The target was the ATP-dependent Clp protease proteolytic subunit from Bacillales.

Target sequence: MYINSPGGSTTAGFSIYDTMQFVKPQIHTICTGFAASFASLLLLAGSSGKRCALPNSEIMIHQPHGGAQGQASDIAISARRILQIREKIVRITAERTGQPPEKIEKDMDRDYFMSAEEAKEYGIIDKVITSTP

Starting minibinder: GSDDDDDDEIIIVIQPVPANPTAADIERAKERGRELYRLVSDDDDDEDASEIDVLVLFGDDDVMLLVIVRRS

Co-folded model of the target and the binder:
Amino acid sequence: MYINSPGGSTTAGFSIYDTMQFVKPQIHTICTGFAASFASLLLLAGSSGKRCALPNSEIMIHQPHGGAQGQASDIAISARRILQIREKIVRITAERTGQPPEKIEKDMDRDYFMSAEEAKEYGIIDKVITSTP
Amino acid sequence: GSDDDDDDEIIIVIQPVPANPTAADIERAKERGRELYRLVSDDDDDEDASEIDVLVLFGDDDVMLLVIVRRS
């Protein structure tokens, strides 16, 4: 898998996401420590029932970052692209968590932090891994 | 010959790291990946036979490692 993006990680994230949906093997995703931004997208992209986090992990969702400078038309083009990316992330997140898209949009408006258990309740992961006998 | 299992699995461990991860950071990430592989699979299989790769992803805010463990 090759990652080369001058525009940031969103393009790379979607390329990885599409590959995860395409490959034949089951994909287990495991969050250790912290999964933010597009890392949380990859976490929720794992095979259903196989998305996991360690108990002290933190997961954060937020809208895509972006900025624009230059002439008014350049700003408008950049803003439109950022909004299209945001809409795609909202759609994927809603589909994979079962949450309403309007809730996803609201939660993404600011950095929305979750514990591992909160992320399970939210639908980002399926299991919190415990190793205690 | 070795056994050829049909039960292929890919495990992706998402691990945040400081900017400019060192070789030591990568090796720690691989070791963590092996530990988690054992935790989610059998404990006495052909350990460390998996292919382990690490991808470094640069985001707007953070750098993170995707440790990819493939059972062969």
């Amino acid at each position: 898998m090759y990652i080369n993006s001058p525009g940031g990680s969103t393009t790379a994230g979607f390329s990885i996401y599409d590959t995860m949906q395409f490959v034949k093997p089951q994909i287990h995703t495991i969050c250790t420590g912290f999964a933010a931004s597009f890392a949380s997208l990859l976490l929720l992209a794992g095979s259903s029932g196989k998305r996991c986090a360690l108990p002290n992990s933190e997961i954060m969702i937020h809208q895509p970052h972006g900025g624009a400078q230059g002439q008014a038309s350049d700003i408008a083009i950049s803003a439109r692209r950022i909004l299209q990316i945001r809409e795609k992330i909202v759609r994927i997140t809603a589909e994979r968590t079962g949450q309403p898209p309007e809730k996803i949009e609201k939660d993404m408006d600011r950095d929305y932090f979750m514990s591992a258990e909160e992320a399970k309740e939210y639908g980002i992961i399926d299991k919190v891994i415990t190793s205690t006998p | 010959g070795s056994d050829d299992d049909d039960d292929d699995e890919i495990i992706i461990v998402i691990q945040p790291v400081p900017a400019n991860p060192t070789a030591a950071d990568i090796e720690r990430a691989k070791e963590r990946g092996r530990e988690l592989y054992r935790l989610v699979s059998d404990d006495d299989d052909d350990e460390d036979a998996s292919e382990i790769d690490v991808l470094v992803l640069f985001g707007d805010d953070d750098v993170m490692l995707l440790v990819i463990v493939r059972r062969s």

All structures and changes in binding described here were predicted by a computational model, and none was measured.

After I to K at position 12, predicted binding was worse than that of the template, the best design so far. The binder's I12 had rested against target M20 and I27, with its backbone hydrogen-bonded to H28 and I30. The mutant could not be placed reliably, perhaps because lysine brought a charge into a hydrophobic patch.

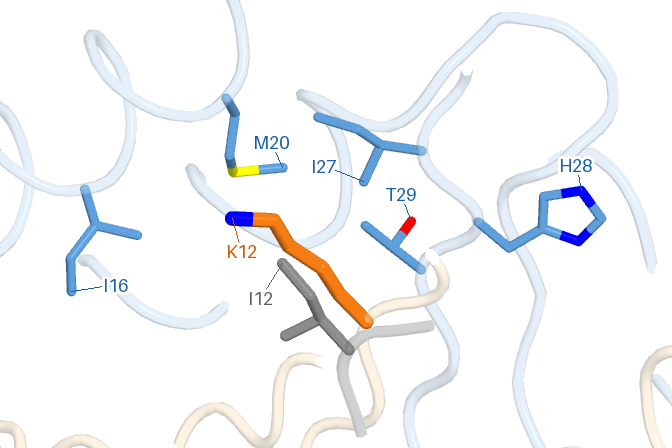
I to K at position 12 beside target M20 and I27, with the old side chain gray, the new one orange and target residues blue. Each close-up shows one of several predicted models, with close polar atoms joined by dashes; some don't hold up in repeat predictions, and the text doesn't count them.

Carrying E to A at position 9, the binder was impaired in predicted binding. Its E9, on the first strand, had only grazed target P25, Q26 and H28, and the mutant's position on the target was uncertain. Such light contacts did not explain the loss.

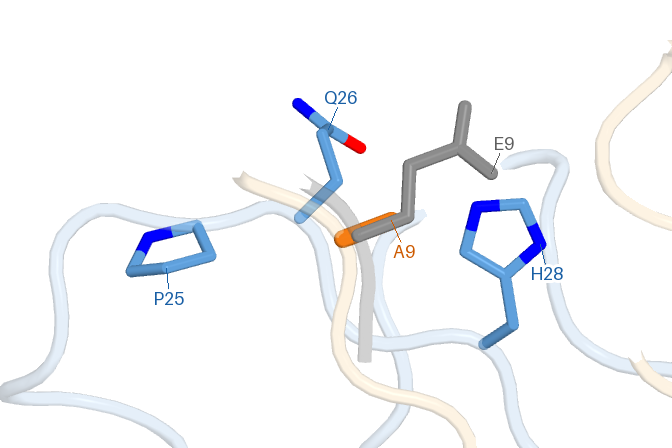
E to A at position 9, with target P25, Q26 and H28.

With L to Q at position 36, the modelled interface was likely weaker than the template's. L36, on the binder's helix, had lain against target I30 and L54. No dependable complex emerged with glutamine, whose polar amide was probably a poor partner for those aliphatic side chains.

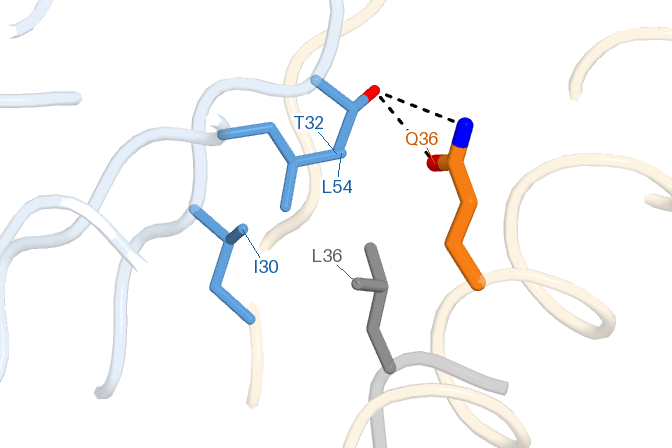
L to Q at position 36, with target I30, T32 and L54.

The binder was next modified by F to Y at position 58, and its predicted affinity held steady. Either ring, on the second strand, only brushed target S9, so the added hydroxyl apparently had little to gain or disturb.

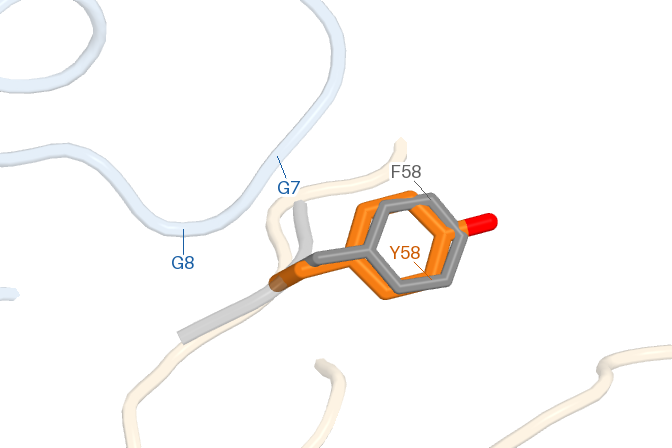
F to Y at position 58, with target G7 and G8.

The mutant carrying G to E at position 59 roughly matched the template in predicted binding. This loop position went from skimming target S9 to leaning on S37, while the binder's L57 lost contact with target F38. The changes may have cancelled, or both may have mattered little.

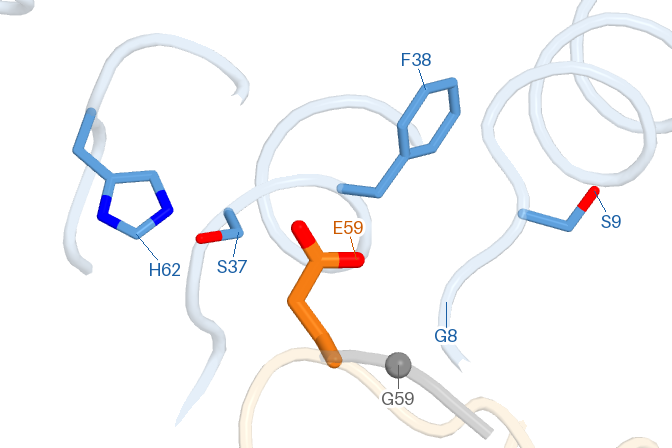
G to E at position 59, with target S9, S37 and F38.

For M to H at position 64, the computed verdict was a gain. Methionine, on the binder's third strand, had hardly reached target A36 and A39. Histidine settled against A35, A36 and A39 and hydrogen-bonded to the backbone of F34 and A36, although the binder's I14 lost touch with A39. A compact ring with polar nitrogens seemed well suited to small residues whose backbone was within reach. This mutant became the template.

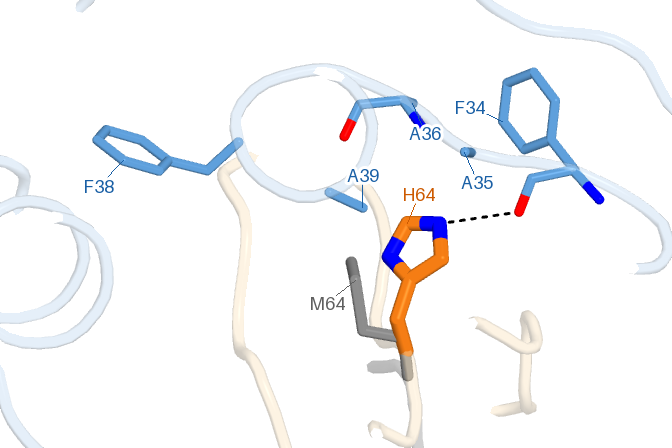
M to H at position 64, with target F34, A35, A36 and A39.

Predicted binding after L to V at position 57 was worse than the template's. Leucine had reached from the second strand to target F38 and A39, whereas the shorter valine only grazed I16. The binder's H64 also lost its hydrogen bond to target A36, so the cost may have been partly indirect.

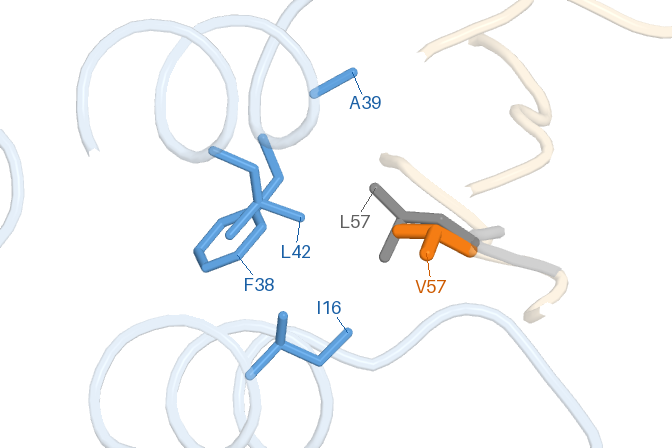
L to V at position 57, with target I16, F38 and A39.

With H to F at position 64, the binder was predicted to be impaired in binding. Phenylalanine kept the contacts with target A35, A36 and A39, and the binder's I14 regained A39, but both hydrogen bonds to the target backbone disappeared. Together with the methionine result, this suggested that histidine's advantage lay in its polar atoms.

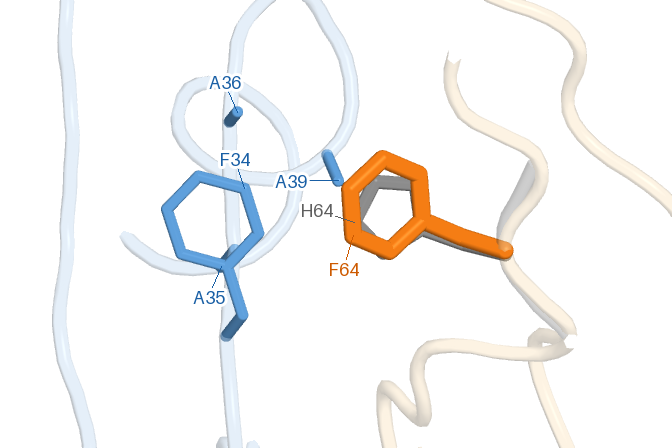
H to F at position 64, with target F34, A35, A36 and A39.

For I to V at position 12, the modelled interface was likely about as good as the template's. Valine kept the backbone hydrogen bonds to target H28 and I30 but gave up the contacts with M20 and I27, and the binder's L57 lost target F38. Given the earlier lysine result, a nonpolar, strand-friendly residue seemed to matter more here than filling the patch.

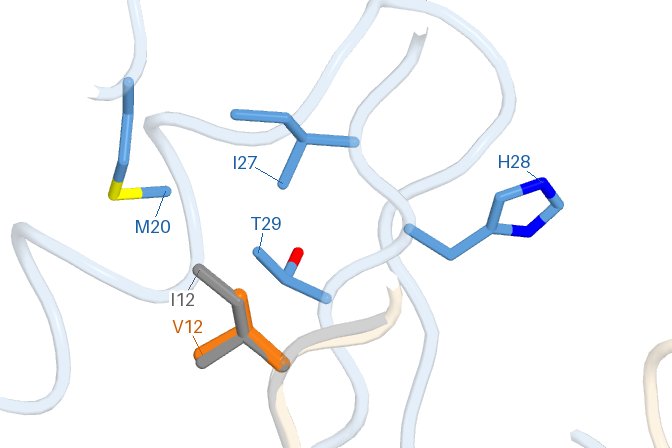
I to V at position 12, with target M20, I27 and H28.

Three mutations came together, I to L at position 12, L to Y at position 36 and F to V at position 58, and predicted affinity fell. The binder's L12 kept its backbone bonds and target M20 but traded I27 for T29. Its Y36 left target I30 for T32 and L54, and V58 lost phenylalanine's contact with target Y2 and the backbone hydrogen bond to S9. Elsewhere, the binder's D60 lost its packing against target H65, and H64 came away from A36. No single mutation could be blamed.

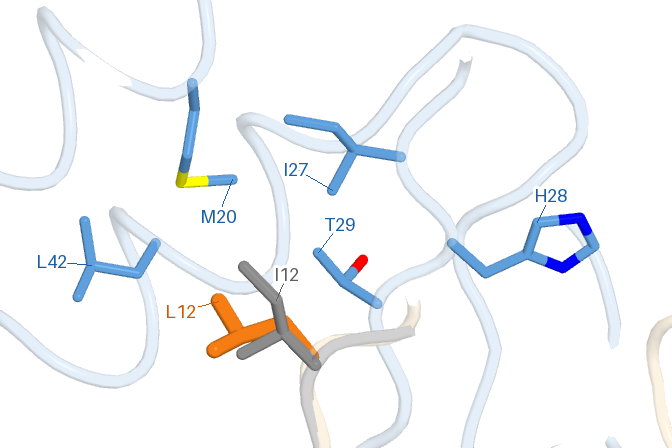
I to L at position 12, with target M20, I27 and T29.

The mutant combining I to M at position 11, L to Y at position 36 and D to K at position 60 underperformed the template in predicted binding. The binder's M11 still met target H28 and I30, while Y36 again moved from I30 to T32 and L54. Lysine lost the hydrogen bond that aspartate had made to target H65 and scarcely reached that residue. The binder's V13 and L55 also lost target I30 and I16, respectively. Tyrosine at 36 was a suspect in both combinations, but was never tested alone.

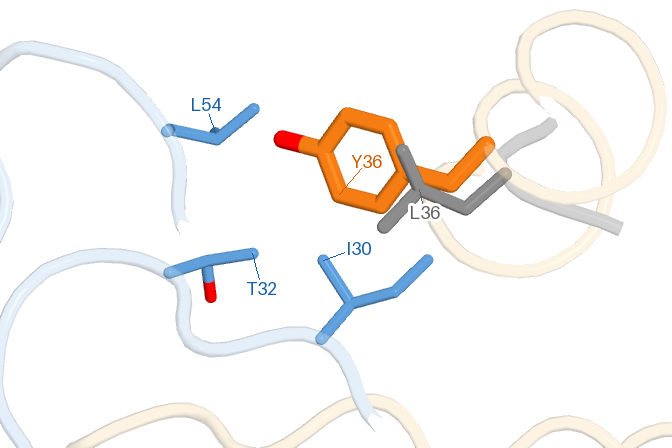
L to Y at position 36, with target I30, T32 and L54.

For V to N at position 40, the computed verdict was a loss. Asparagine, on the binder's helix, kept valine's contact with target H28 and added a hydrogen bond to it. However, the binder's L55 and L57 lost target I16 and F38. The new bond may not have repaid the cost of partly burying an amide, which also suits helices poorly.

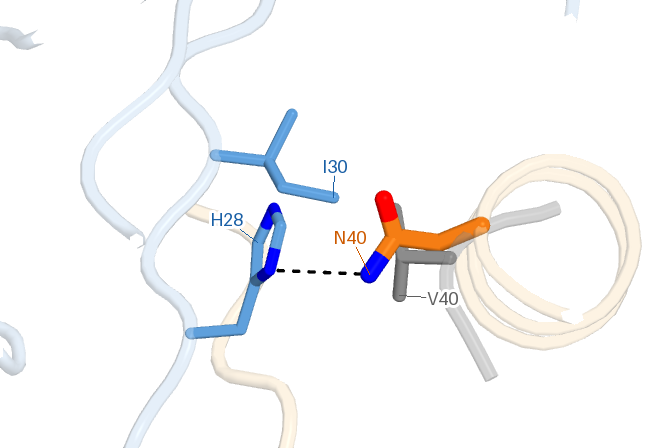
V to N at position 40, with target H28 and I30.

After I to E at position 11, R to F at position 32 and F to L at position 58, predicted binding was far worse than the template's. The binder's I11 had lain against target H28 and I30, R32 had grazed T32 and L54, and F58 had met Y2 and bonded through its backbone to S9. The mutant had no trustworthy placement. A charge beside target I30 was one plausible cause, though the three effects could not be separated.

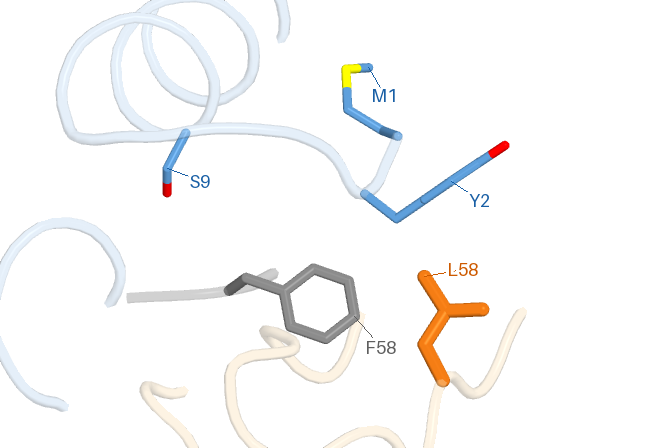
F to L at position 58, with the mutant laid onto the template's pose beside target M1, Y2 and S9.

Carrying I to V at position 11, the binder was improved in predicted binding. Valine sat against target H28 and I30 just as isoleucine had, so the contacts did not explain the gain. The smaller branched side chain may simply have fitted more easily. This mutant became the template.

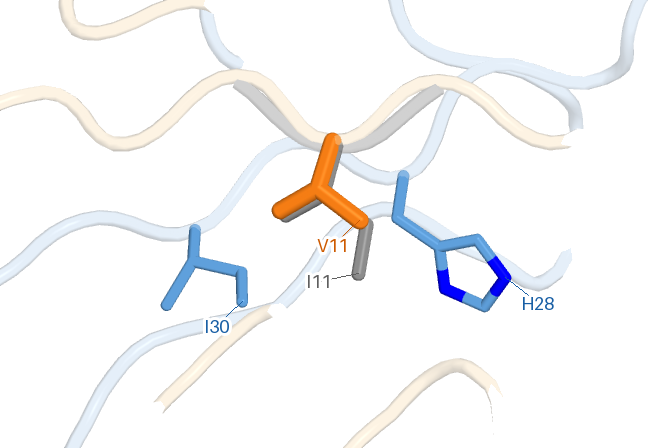
I to V at position 11, with target H28 and I30.

With S to V at position 41, D to E at position 60 and D to H at position 62, the modelled interface was likely better than the template's. All three lay in binder loops. V41 made light contact with target H28, where serine had made no lasting contact. In this template D60 had only brushed target H65, but the longer glutamate lay against it and hydrogen-bonded to both its side chain and its backbone. The binder's H62 rested on target F34 and A36, where aspartate had just grazed A36. The gain, which belonged to the set, came although the binder's E9 lost a salt bridge to target K50 and I14 lost one hydrogen bond to T32. All three mutations were carried forward.

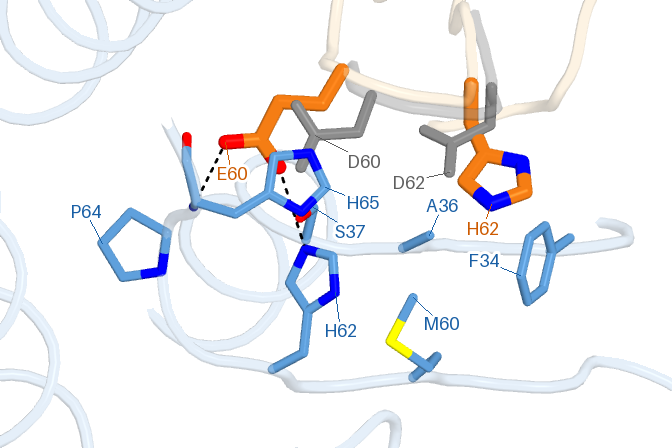
D to E at position 60 and D to H at position 62, with target F34, A36 and H65.

The binder was then modified by E to I at position 60, and its predicted affinity fell sharply. Isoleucine could not make glutamate's hydrogen bonds to target H65 and was only loosely near S9, I16, A39 and L42. The binder's P16, L57 and F58 also lost their links to target F34, A39 and S9, respectively. This suggested that the polar contact with H65 had helped hold the surrounding interface in place.

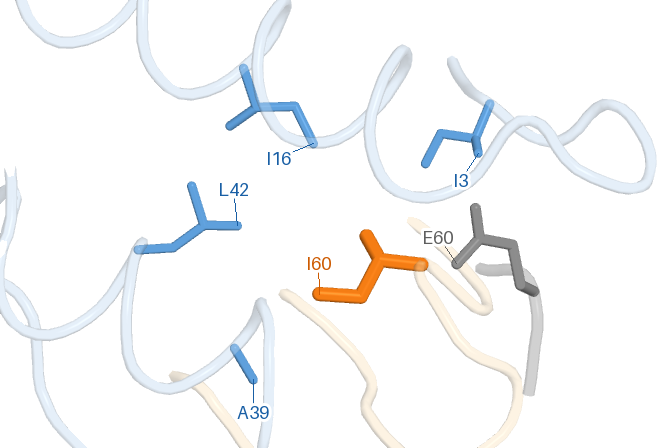
E to I at position 60, with the old binder laid onto the new pose beside target I3, I16, A39 and L42.

The best design therefore carried V11, V41, E60, H62 and H64. It was predicted to bind far better than the starting binder, with a confidently modelled interface.

Final sequence: GSDDDDDDEIVIVIQPVPANPTAADIERAKERGRELYRLVVDDDDDEDASEIDVLVLFGEDHVHLLVIVRRS

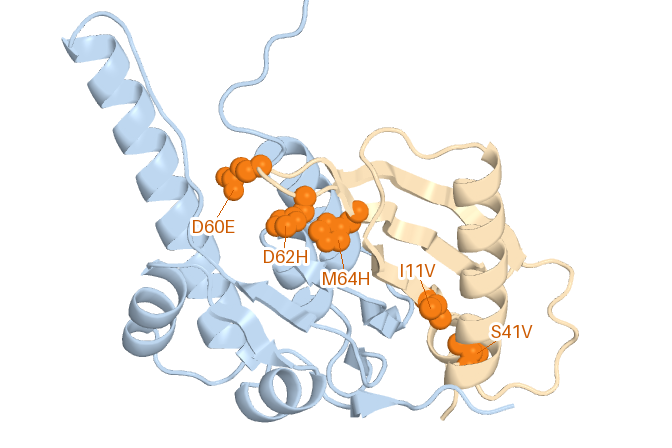
The whole final complex, with the target pale blue, the binder pale orange and side chains that differ from the start as orange spheres.

The predictions favored a binder whose first strand paired, through the backbone of positions 10, 12 and 14, with target Q26, H28, I30 and T32. Branched nonpolar side chains suited that strand, with valine at 11 and isoleucine or valine at 12. Hydrophobic support came from the binder's L36 and V40 over target I30, and from L57 against target A39. Polar groups were favored at two sites: histidine at binder position 64 for the backbone of target F34 and A36, and glutamate at 60 for target H65. Binder positions 58 and 59 tolerated tyrosine and glutamate, respectively.

The predictions argued against lysine at binder position 12, amides at 36 or 40, shortening E9 to alanine or L57 to valine, and purely hydrophobic replacements at 60 or 64.